Scientist: The target is the ATP-binding domain of the ATP-dependent rRNA helicase rrp-3 from Neurospora crassa.

Its sequence is: IPLALQNRDIIGIAETGSGKTAAFALPILQALLDKPAPLFALVLAPTRELAAQIAQAFEALGSLISLRCALILGGMDMVTQAIALGKKPHVIVATPGRLLDHLEKTKGFSLRSMQYLVMDEADRLLDMDFGPILEKILKFLPRERRTFLFSATMSSKVESLQRASLRDPLKV

The starting minibinder is: SLARKFEDSKQFLIQMYADGKADHEEAMELYSLLIRIFQKNGGELTKSPEELLKEFEEILEAQ

Predicted complex (target, then binder):
């Protein structure tokens, strides 16, 4: 069952809303161990605090494979972040608005190689009106990718997002 | 200090479990992954992987 799940998109609806970082970090770390690659996974989170916690987890768990994680947040220096992105980190953890800024303004930055997309606390992302920004980000990603969507609720906005971003997902 | 990185990652994982950010199965699978990475990078285990996993499970149960 776990092997079959590794190839499917996942939508996880859970009442906690705290996010289960381990649930998506495990398959990403397993894939990076098998075939290390730069610009491999993108994680979108609604807040600076959640994004930082996710980045910390990837760095701590991936330290043995020298995993490089870039944290891309609004309210921080664009030039410093552009340099970090240019170093081709394995994982990007971002808030959506600043990520889109880089996609539109930072030369040489591309999501073409991304094999994983994670949208954590998707209901909160949508409540913060990130819907249009997410749609733009999705256009920069490869069509062939594995997508995880985690949300506390299955609102109509979340349902629309999952239809736009996931293919034949497994609901957990 | 490969051994130090391994121990630091283990401690972080225990904390993730204690904080509810990993369930039992996830924590066990992540630790198993850490053991594989440690060995692949030339790390020398002090005990068998099976013994390490059993000890780790006991640590989680004590949380």
């Amino acid at each position: 069952i776990p092997l079959a799940l590794q190839n499917r998109d996942i939508i996880g609806i859970a009442e906690t809303g705290s996010g289960k970082t381990a649930a998506f970090a495990l398959p990403i770390l397993q894939a990076l161990l098998d075939k290390p690659a730069p610009l491999f996974a993108l994680v979108l989170a609604p807040t600076r605090e959640l994004a930082a916690q996710i980045a910390q987890a990837f760095e701590a768990l991936g330290s043995l494979i020298s995993l490089r994680c870039a944290l891309i947040l609004g309210g921080m220096d664009m030039v410093t972040q552009a340099i970090a992105l240019g170093k081709k980190p394995h994982v990007i953890v971002a808030t959506p608005g600043r990520l889109l800024d880089h996609l539109e303004k930072t030369k040489g930055f591309s999501l073409r190689s991304m094999q994983y997309l994670v949208m954590d606390e998707a209901d909160r992302l949508l409540d913060m009106d990130f819907g249009p920004i997410l749609e733009k980000i999705l256009k920069f990603l490869p069509r062939e990718r594995r997508t995880f969507l985690f949300s506390a609720t299955m609102s109509s906005k979340v349902e629309s997002l999952q239809r736009a971003s996931l293919r034949d997902p497994l609901k957990v | 200090s490969l051994a130090r990185k391994f121990e630091d990652s283990k401690q972080f994982l225990i904390q993730m479990y204690a904080d509810g950010k990993a369930d039992h199965e996830e924590a066990m699978e992540l630790y198993s992954l850490l053991i594989r990475i440690f060995q692949k990078n030339g790390g020398e285990l002090t005990k068998s992987p099976e013994e390490l996993l059993k000890e780790f499970e006991e640590i989680l149960e004590a949380q």

All structures and effects on binding here are computed rather than measured. What happens on changing binder leucine 33, in helix 2, to lysine?

Colleague: The predicted effect is negative. Leucine rests against target Leu29 and Gln30. Lysine keeps Gln30, reaches target Leu33 and forms a salt bridge with target Asp34, but leaves Leu29. Binder Ser9 also loses its hydrogen bond to target Ser63. The charge pair apparently cannot replace leucine's nonpolar fit, so leucine stays.

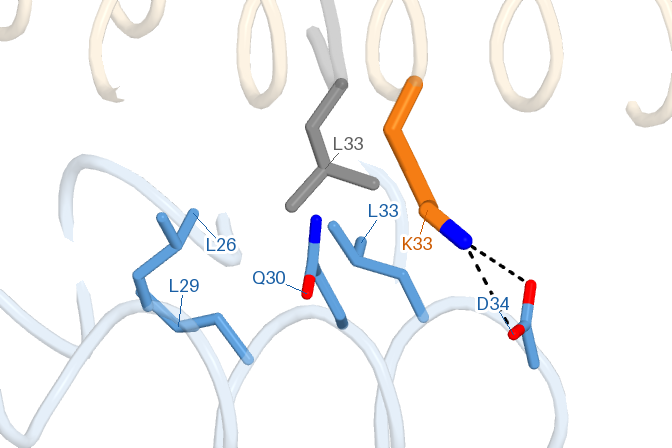
Leucine 33 to lysine, with the old side chain in gray, the new in orange, and target Leu29, Gln30, Leu33 and Asp34 in blue. Each close-up shows one of several predicted models, with close polar atoms joined by dashes; the discussion ignores those that don't recur across predictions.

Scientist: What about lysine 40 to glycine, further along that helix?

Colleague: The prediction hardly moves. Lysine lies against target Leu33 and hydrogen bonds to its backbone, while glycine makes no lasting contact. Those interactions seem dispensable, but the starting design remains the current lead.

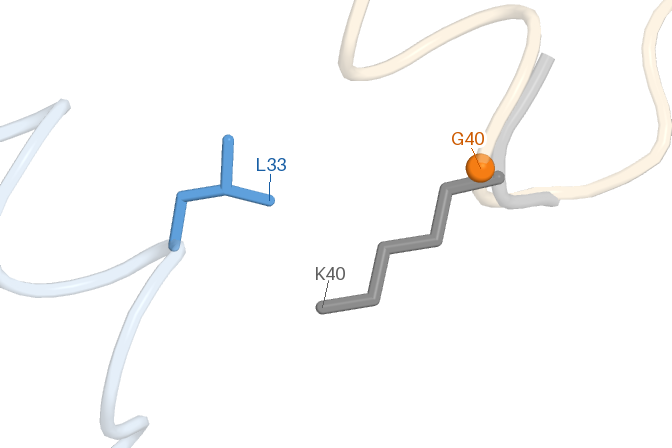
Lysine 40 to glycine, beside target Leu33.

Scientist: In helix 1, how does lysine 5 to alanine fare?

Colleague: It brings a large predicted loss. Both residues touch target Leu64, so the contacts don't explain the drop.

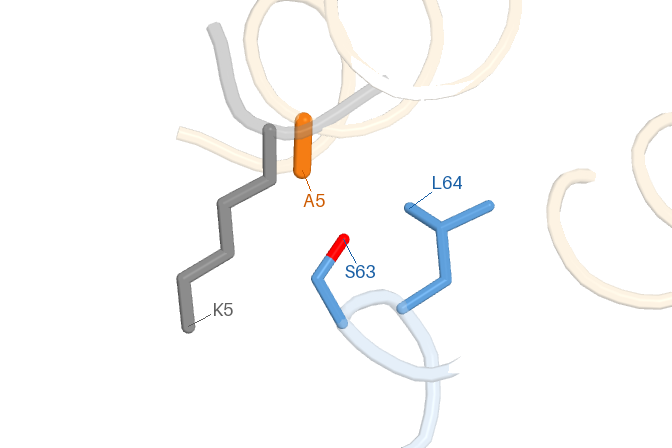
Lysine 5 to alanine, with target Ser63 and Leu64.

Scientist: And leucine 13 to glutamate, in the same helix?

Colleague: The predicted effect is strongly negative. Leucine meets target Leu61, whereas the glutamate variant cannot be placed reliably on the target. A likely reason is the cost of burying a negative charge against a nonpolar surface.

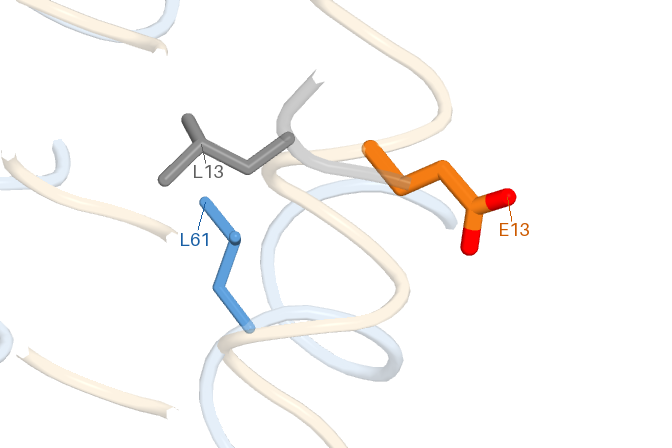
Leucine 13 to glutamate near target Leu61, with the variant laid onto the earlier design's pose.

Scientist: What does glutamate 26 to phenylalanine do in helix 2?

Colleague: That is a large predicted loss. Glutamate sits against target Ala22 and Ala23; phenylalanine instead meets target Ser18, Thr21 and Gln53, and the binder shifts. Its Phe6 comes away from target Leu64, and its Leu13 from target Leu61. The ring may be too bulky for the original site.

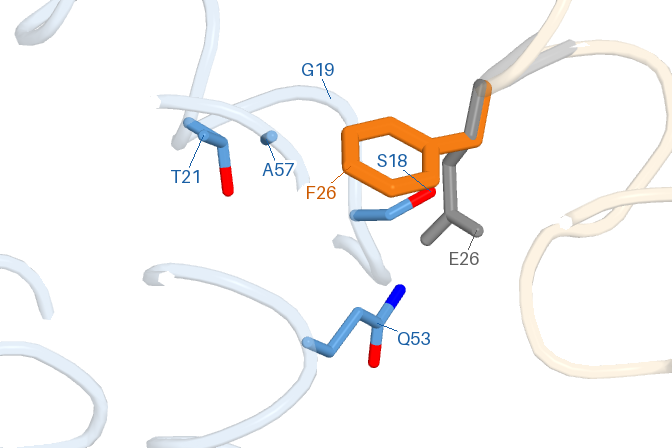
Glutamate 26 to phenylalanine near target Ser18, Thr21 and Gln53, with the old binder laid onto the new pose.

Scientist: And glutamate 26 to isoleucine?

Colleague: A predicted gain, and this variant becomes the current lead. Isoleucine touches target Ala22 and Ala23 just as glutamate does. Their methyl groups offer nothing to a charge, so a compact nonpolar side chain plausibly suits them better.

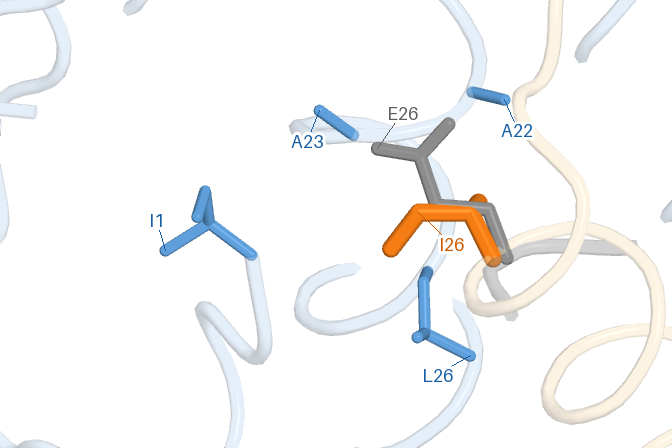
Glutamate 26 to isoleucine, with target Ala22, Ala23 and Leu26.

Scientist: With Ile26 in place, what comes of leucine 30 to phenylalanine, a helical turn along?

Colleague: The predicted effect is neutral. Leucine contacts target Leu26 and Leu61, and the ring adds target Ala22, Ala25 and Leu29. However, binder Arg36 loses its hydrogen bond to target Gln30, which may offset the wider coverage. Leucine stays.

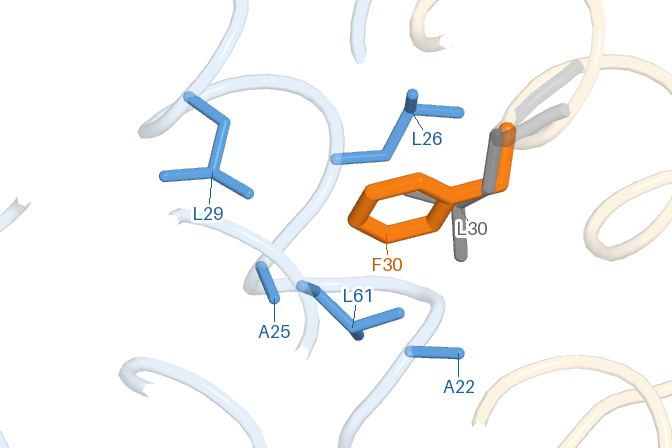
Leucine 30 to phenylalanine, among target Ala22, Ala25, Leu26, Leu29 and Leu61.

Scientist: How about phenylalanine 6 to methionine, in helix 1?

Colleague: Predicted binding is about the same. Either side chain leans on target Leu64, suggesting that this contact doesn't require an aromatic ring. The substitution isn't kept.

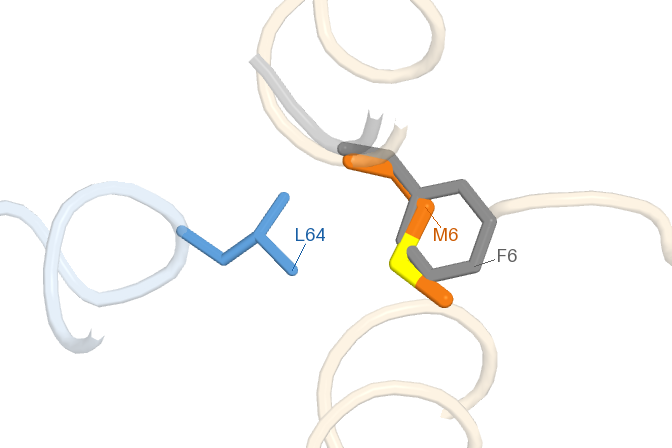
Phenylalanine 6 to methionine, beside target Leu64.

Scientist: What follows from phenylalanine 12 to arginine, also in helix 1?

Colleague: The predicted loss is large. Phenylalanine spreads across target Gln56, Ala57 and Ala60, while arginine retains only Ala60. A broad nonpolar ring probably covers this alanine-rich stretch of helix better than a flexible, charged chain.

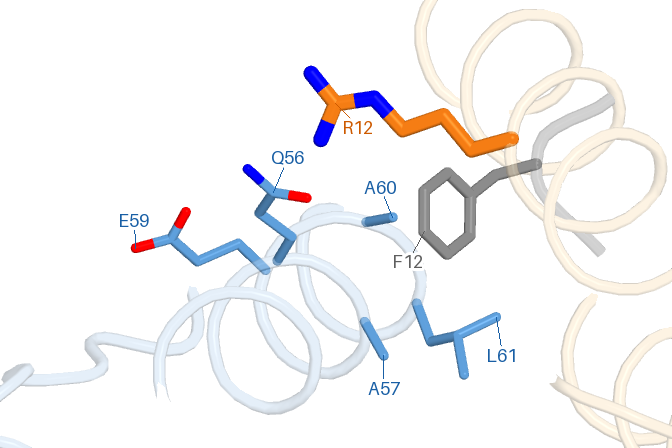
Phenylalanine 12 to arginine, facing target Gln56, Ala57 and Ala60.

Scientist: And serine 9 to tyrosine, one turn earlier?

Colleague: Its predicted effect is sharply negative. Serine hydrogen bonds to target Ser63 and the backbone of target Ala60. Tyrosine bonds instead to the backbone of target Leu61 and presses against Leu61 and Leu64, while binder Leu2 and Phe6 lose touch with Leu64. The ring appears to crowd a spot suited to a small polar residue.

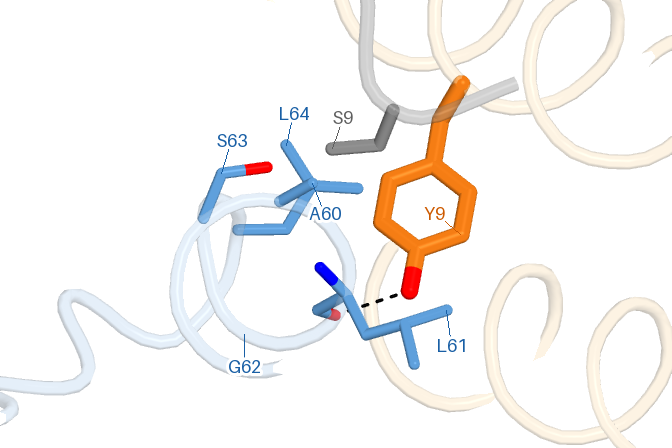
Serine 9 to tyrosine, with target Ala60, Leu61, Ser63 and Leu64.

Scientist: What about asparagine 41 to glutamate, in helix 2?

Colleague: The predicted effect is positive, so Glu41 joins Ile26 in the current lead. Both asparagine and glutamate only graze target Leu64 and Ile65. Nearby, binder Phe38 gains contact with Leu64 and binder Ile37 loses Ile65, but these shifts don't clearly explain the gain.

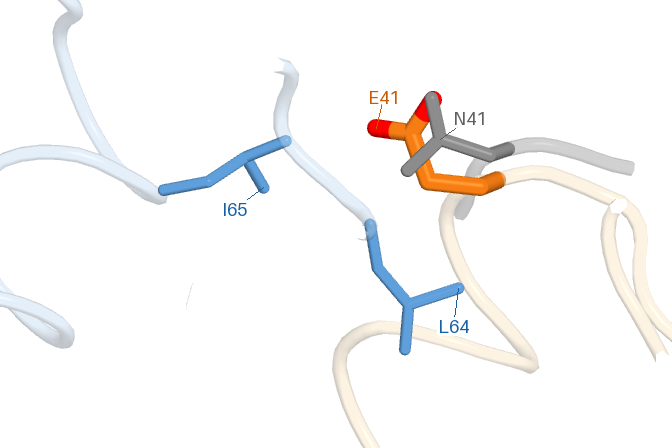
Asparagine 41 to glutamate, near target Leu64 and Ile65.

Scientist: How does lysine 21 to glutamate, in the binder's loop, compare?

Colleague: It comes out level in the prediction and isn't carried forward. Lysine brushes target Gly19, Ala22 and Gln53; glutamate also skims target Gly17, Lys20 and Thr21. With such faint contact, reversing the charge may matter little.

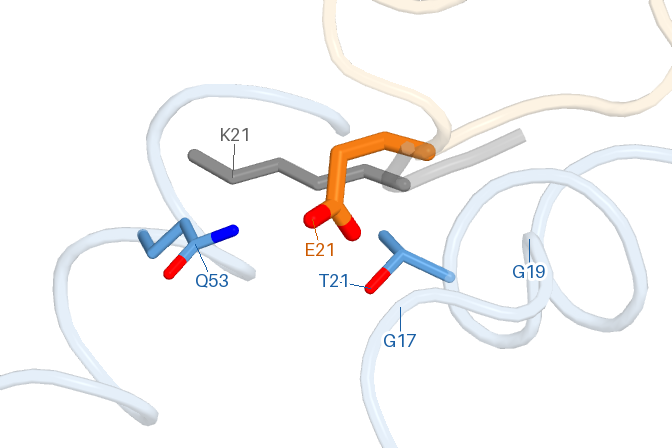
Lysine 21 to glutamate, near target Gly17, Gly19, Thr21 and Gln53.

Scientist: And isoleucine 26 to methionine?

Colleague: That gives a predicted loss. Methionine keeps target Ala22 but trades target Ala23 for Ile1, and binder Asp23 loses its backbone hydrogen bond to target Gly19. Together with the phenylalanine variant, this suggests that being nonpolar isn't enough here, and that isoleucine's compact shape matters.

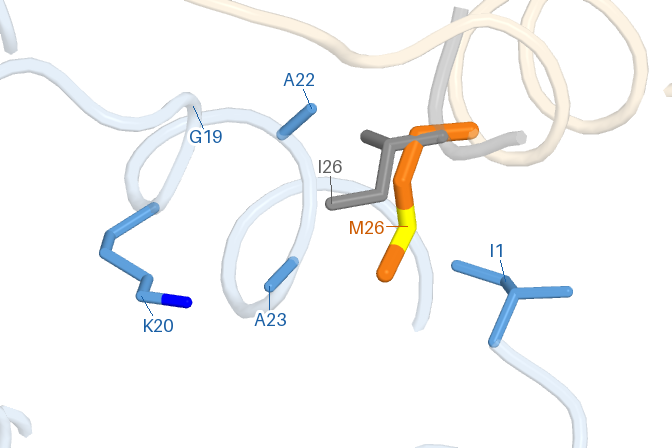
Isoleucine 26 to methionine, with target Ile1, Gly19, Ala22 and Ala23.

Scientist: What does phenylalanine 6 to methionine do now that the binder carries Glu41?

Colleague: Again there is no appreciable predicted change. Contact with target Leu64 persists, which fits a position that accepts either nonpolar side chain. The current lead keeps phenylalanine.

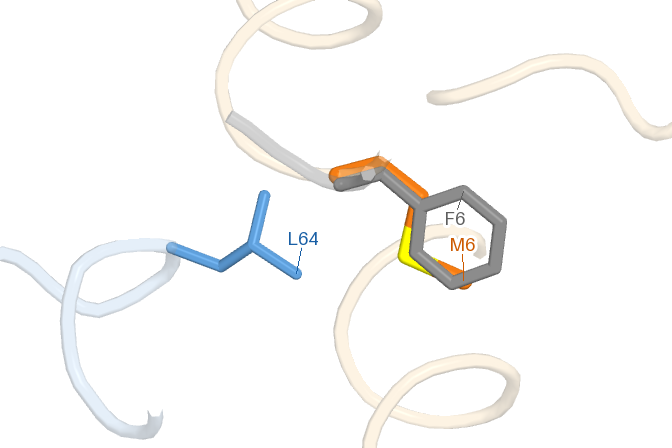
Phenylalanine 6 to methionine, next to target Leu64.

Scientist: How about leucine 33 to isoleucine?

Colleague: A large predicted loss follows. In the current lead, leucine spans target Leu26, Leu29 and Gln30, but isoleucine reaches only Leu26. These side chains are isomers, with isoleucine branching nearer the backbone, so shape is the likely cause. The lysine variant also gives up target Leu29.

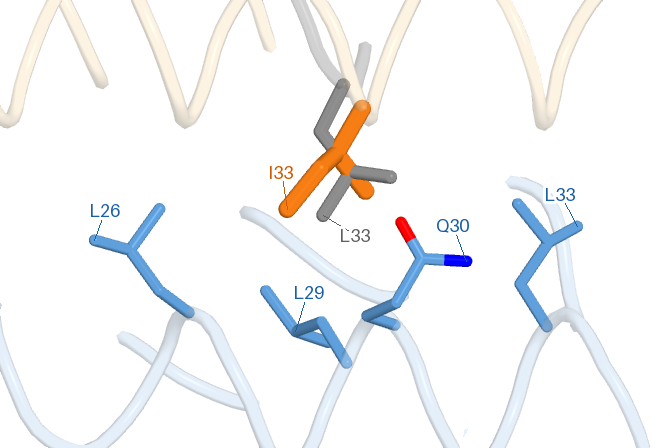
Leucine 33 to isoleucine, facing target Leu26, Leu29 and Gln30.

Scientist: And isoleucine 37 to methionine, a turn further along helix 2?

Colleague: This is a predicted gain, and Met37 enters the current lead. Isoleucine contacts target Leu33 and Leu64; methionine keeps both and adds target Leu29 and Ile65. Its longer, flexible chain seems to reach further into the nonpolar patch where a target helix and loop meet.

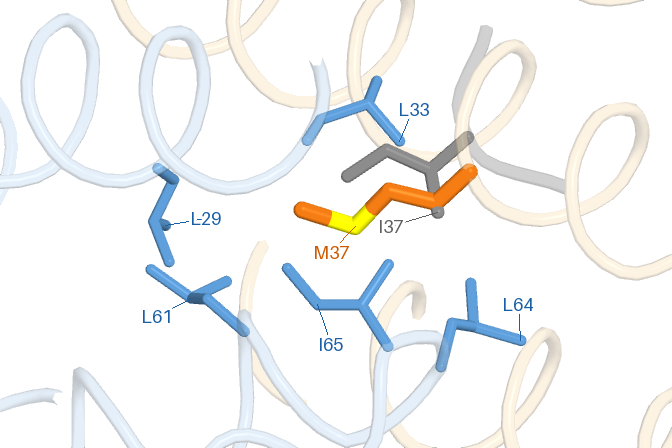
Isoleucine 37 to methionine, among target Leu29, Leu33, Leu64 and Ile65.

Scientist: What happens with glutamate 41 to glutamine?

Colleague: The prediction is essentially unchanged, and glutamate stays. Both make only glancing contact with target Leu64 and Ile65. Since neutral glutamine does as well, the advantage over asparagine may owe more to length or helix-forming tendency than to charge.

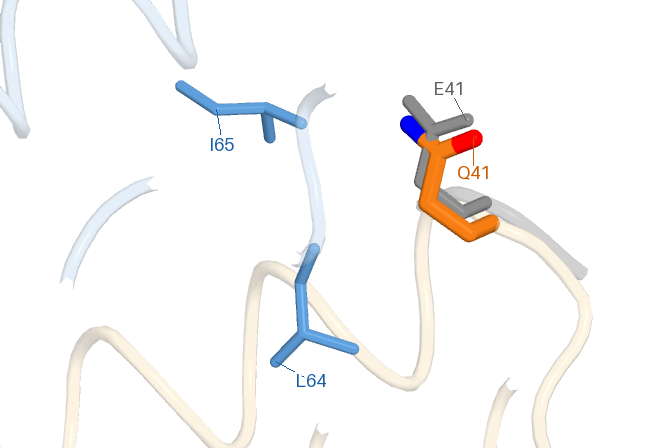
Glutamate 41 to glutamine, near target Leu64 and Ile65.

Scientist: Which variant ranks best overall?

Colleague: The one combining glutamate 26 to isoleucine, asparagine 41 to glutamate and isoleucine 37 to methionine. It shows a large predicted gain over the start, and its interface is modelled with confidence.

Its sequence is: SLARKFEDSKQFLIQMYADGKADHEIAMELYSLLIRMFQKEGGELTKSPEELLKEFEEILEAQ

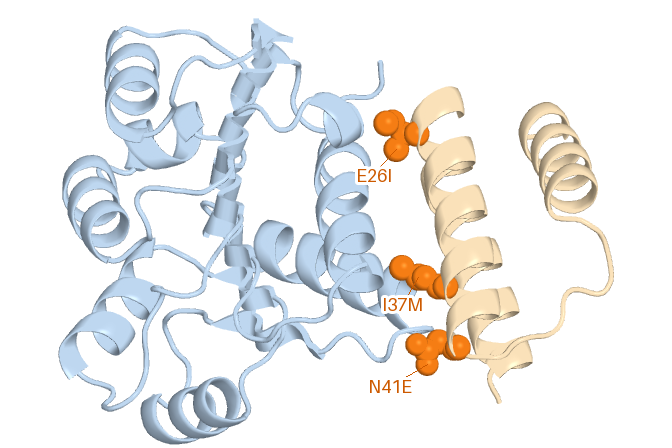
The whole final complex, with the target in pale blue, the binder in pale orange, and the substituted Ile26, Met37 and Glu41 side chains as orange spheres.

Scientist: So what does this target want from a binder?

Colleague: The predictions favor a largely nonpolar face with closely matched shapes. On binder helix 2, that means compact isoleucine at 26 against target Ala22 and Ala23, leucine at 33 against target Leu29 and Gln30, and methionine at 37 reaching target Leu29, Leu33, Leu64 and Ile65. At the edge, position 41 does better with glutamate or glutamine than with asparagine.

On binder helix 1, they favor small Ser9 hydrogen bonding to target Ala60 and Ser63, and Phe12 covering the target helix around Ala57 and Ala60. Binder Lys5 and Leu13 are worth keeping, though each is compared with only one alternative. There is latitude at binder positions 6 and 30, which accept another large nonpolar residue, and at 21 and 40.

The predictions argue against charged residues at binder positions 12, 13 and 33, bulky rings at 9 and 26, methionine at 26 and isoleucine at 33. An added contact or salt bridge does not by itself bring a predicted gain.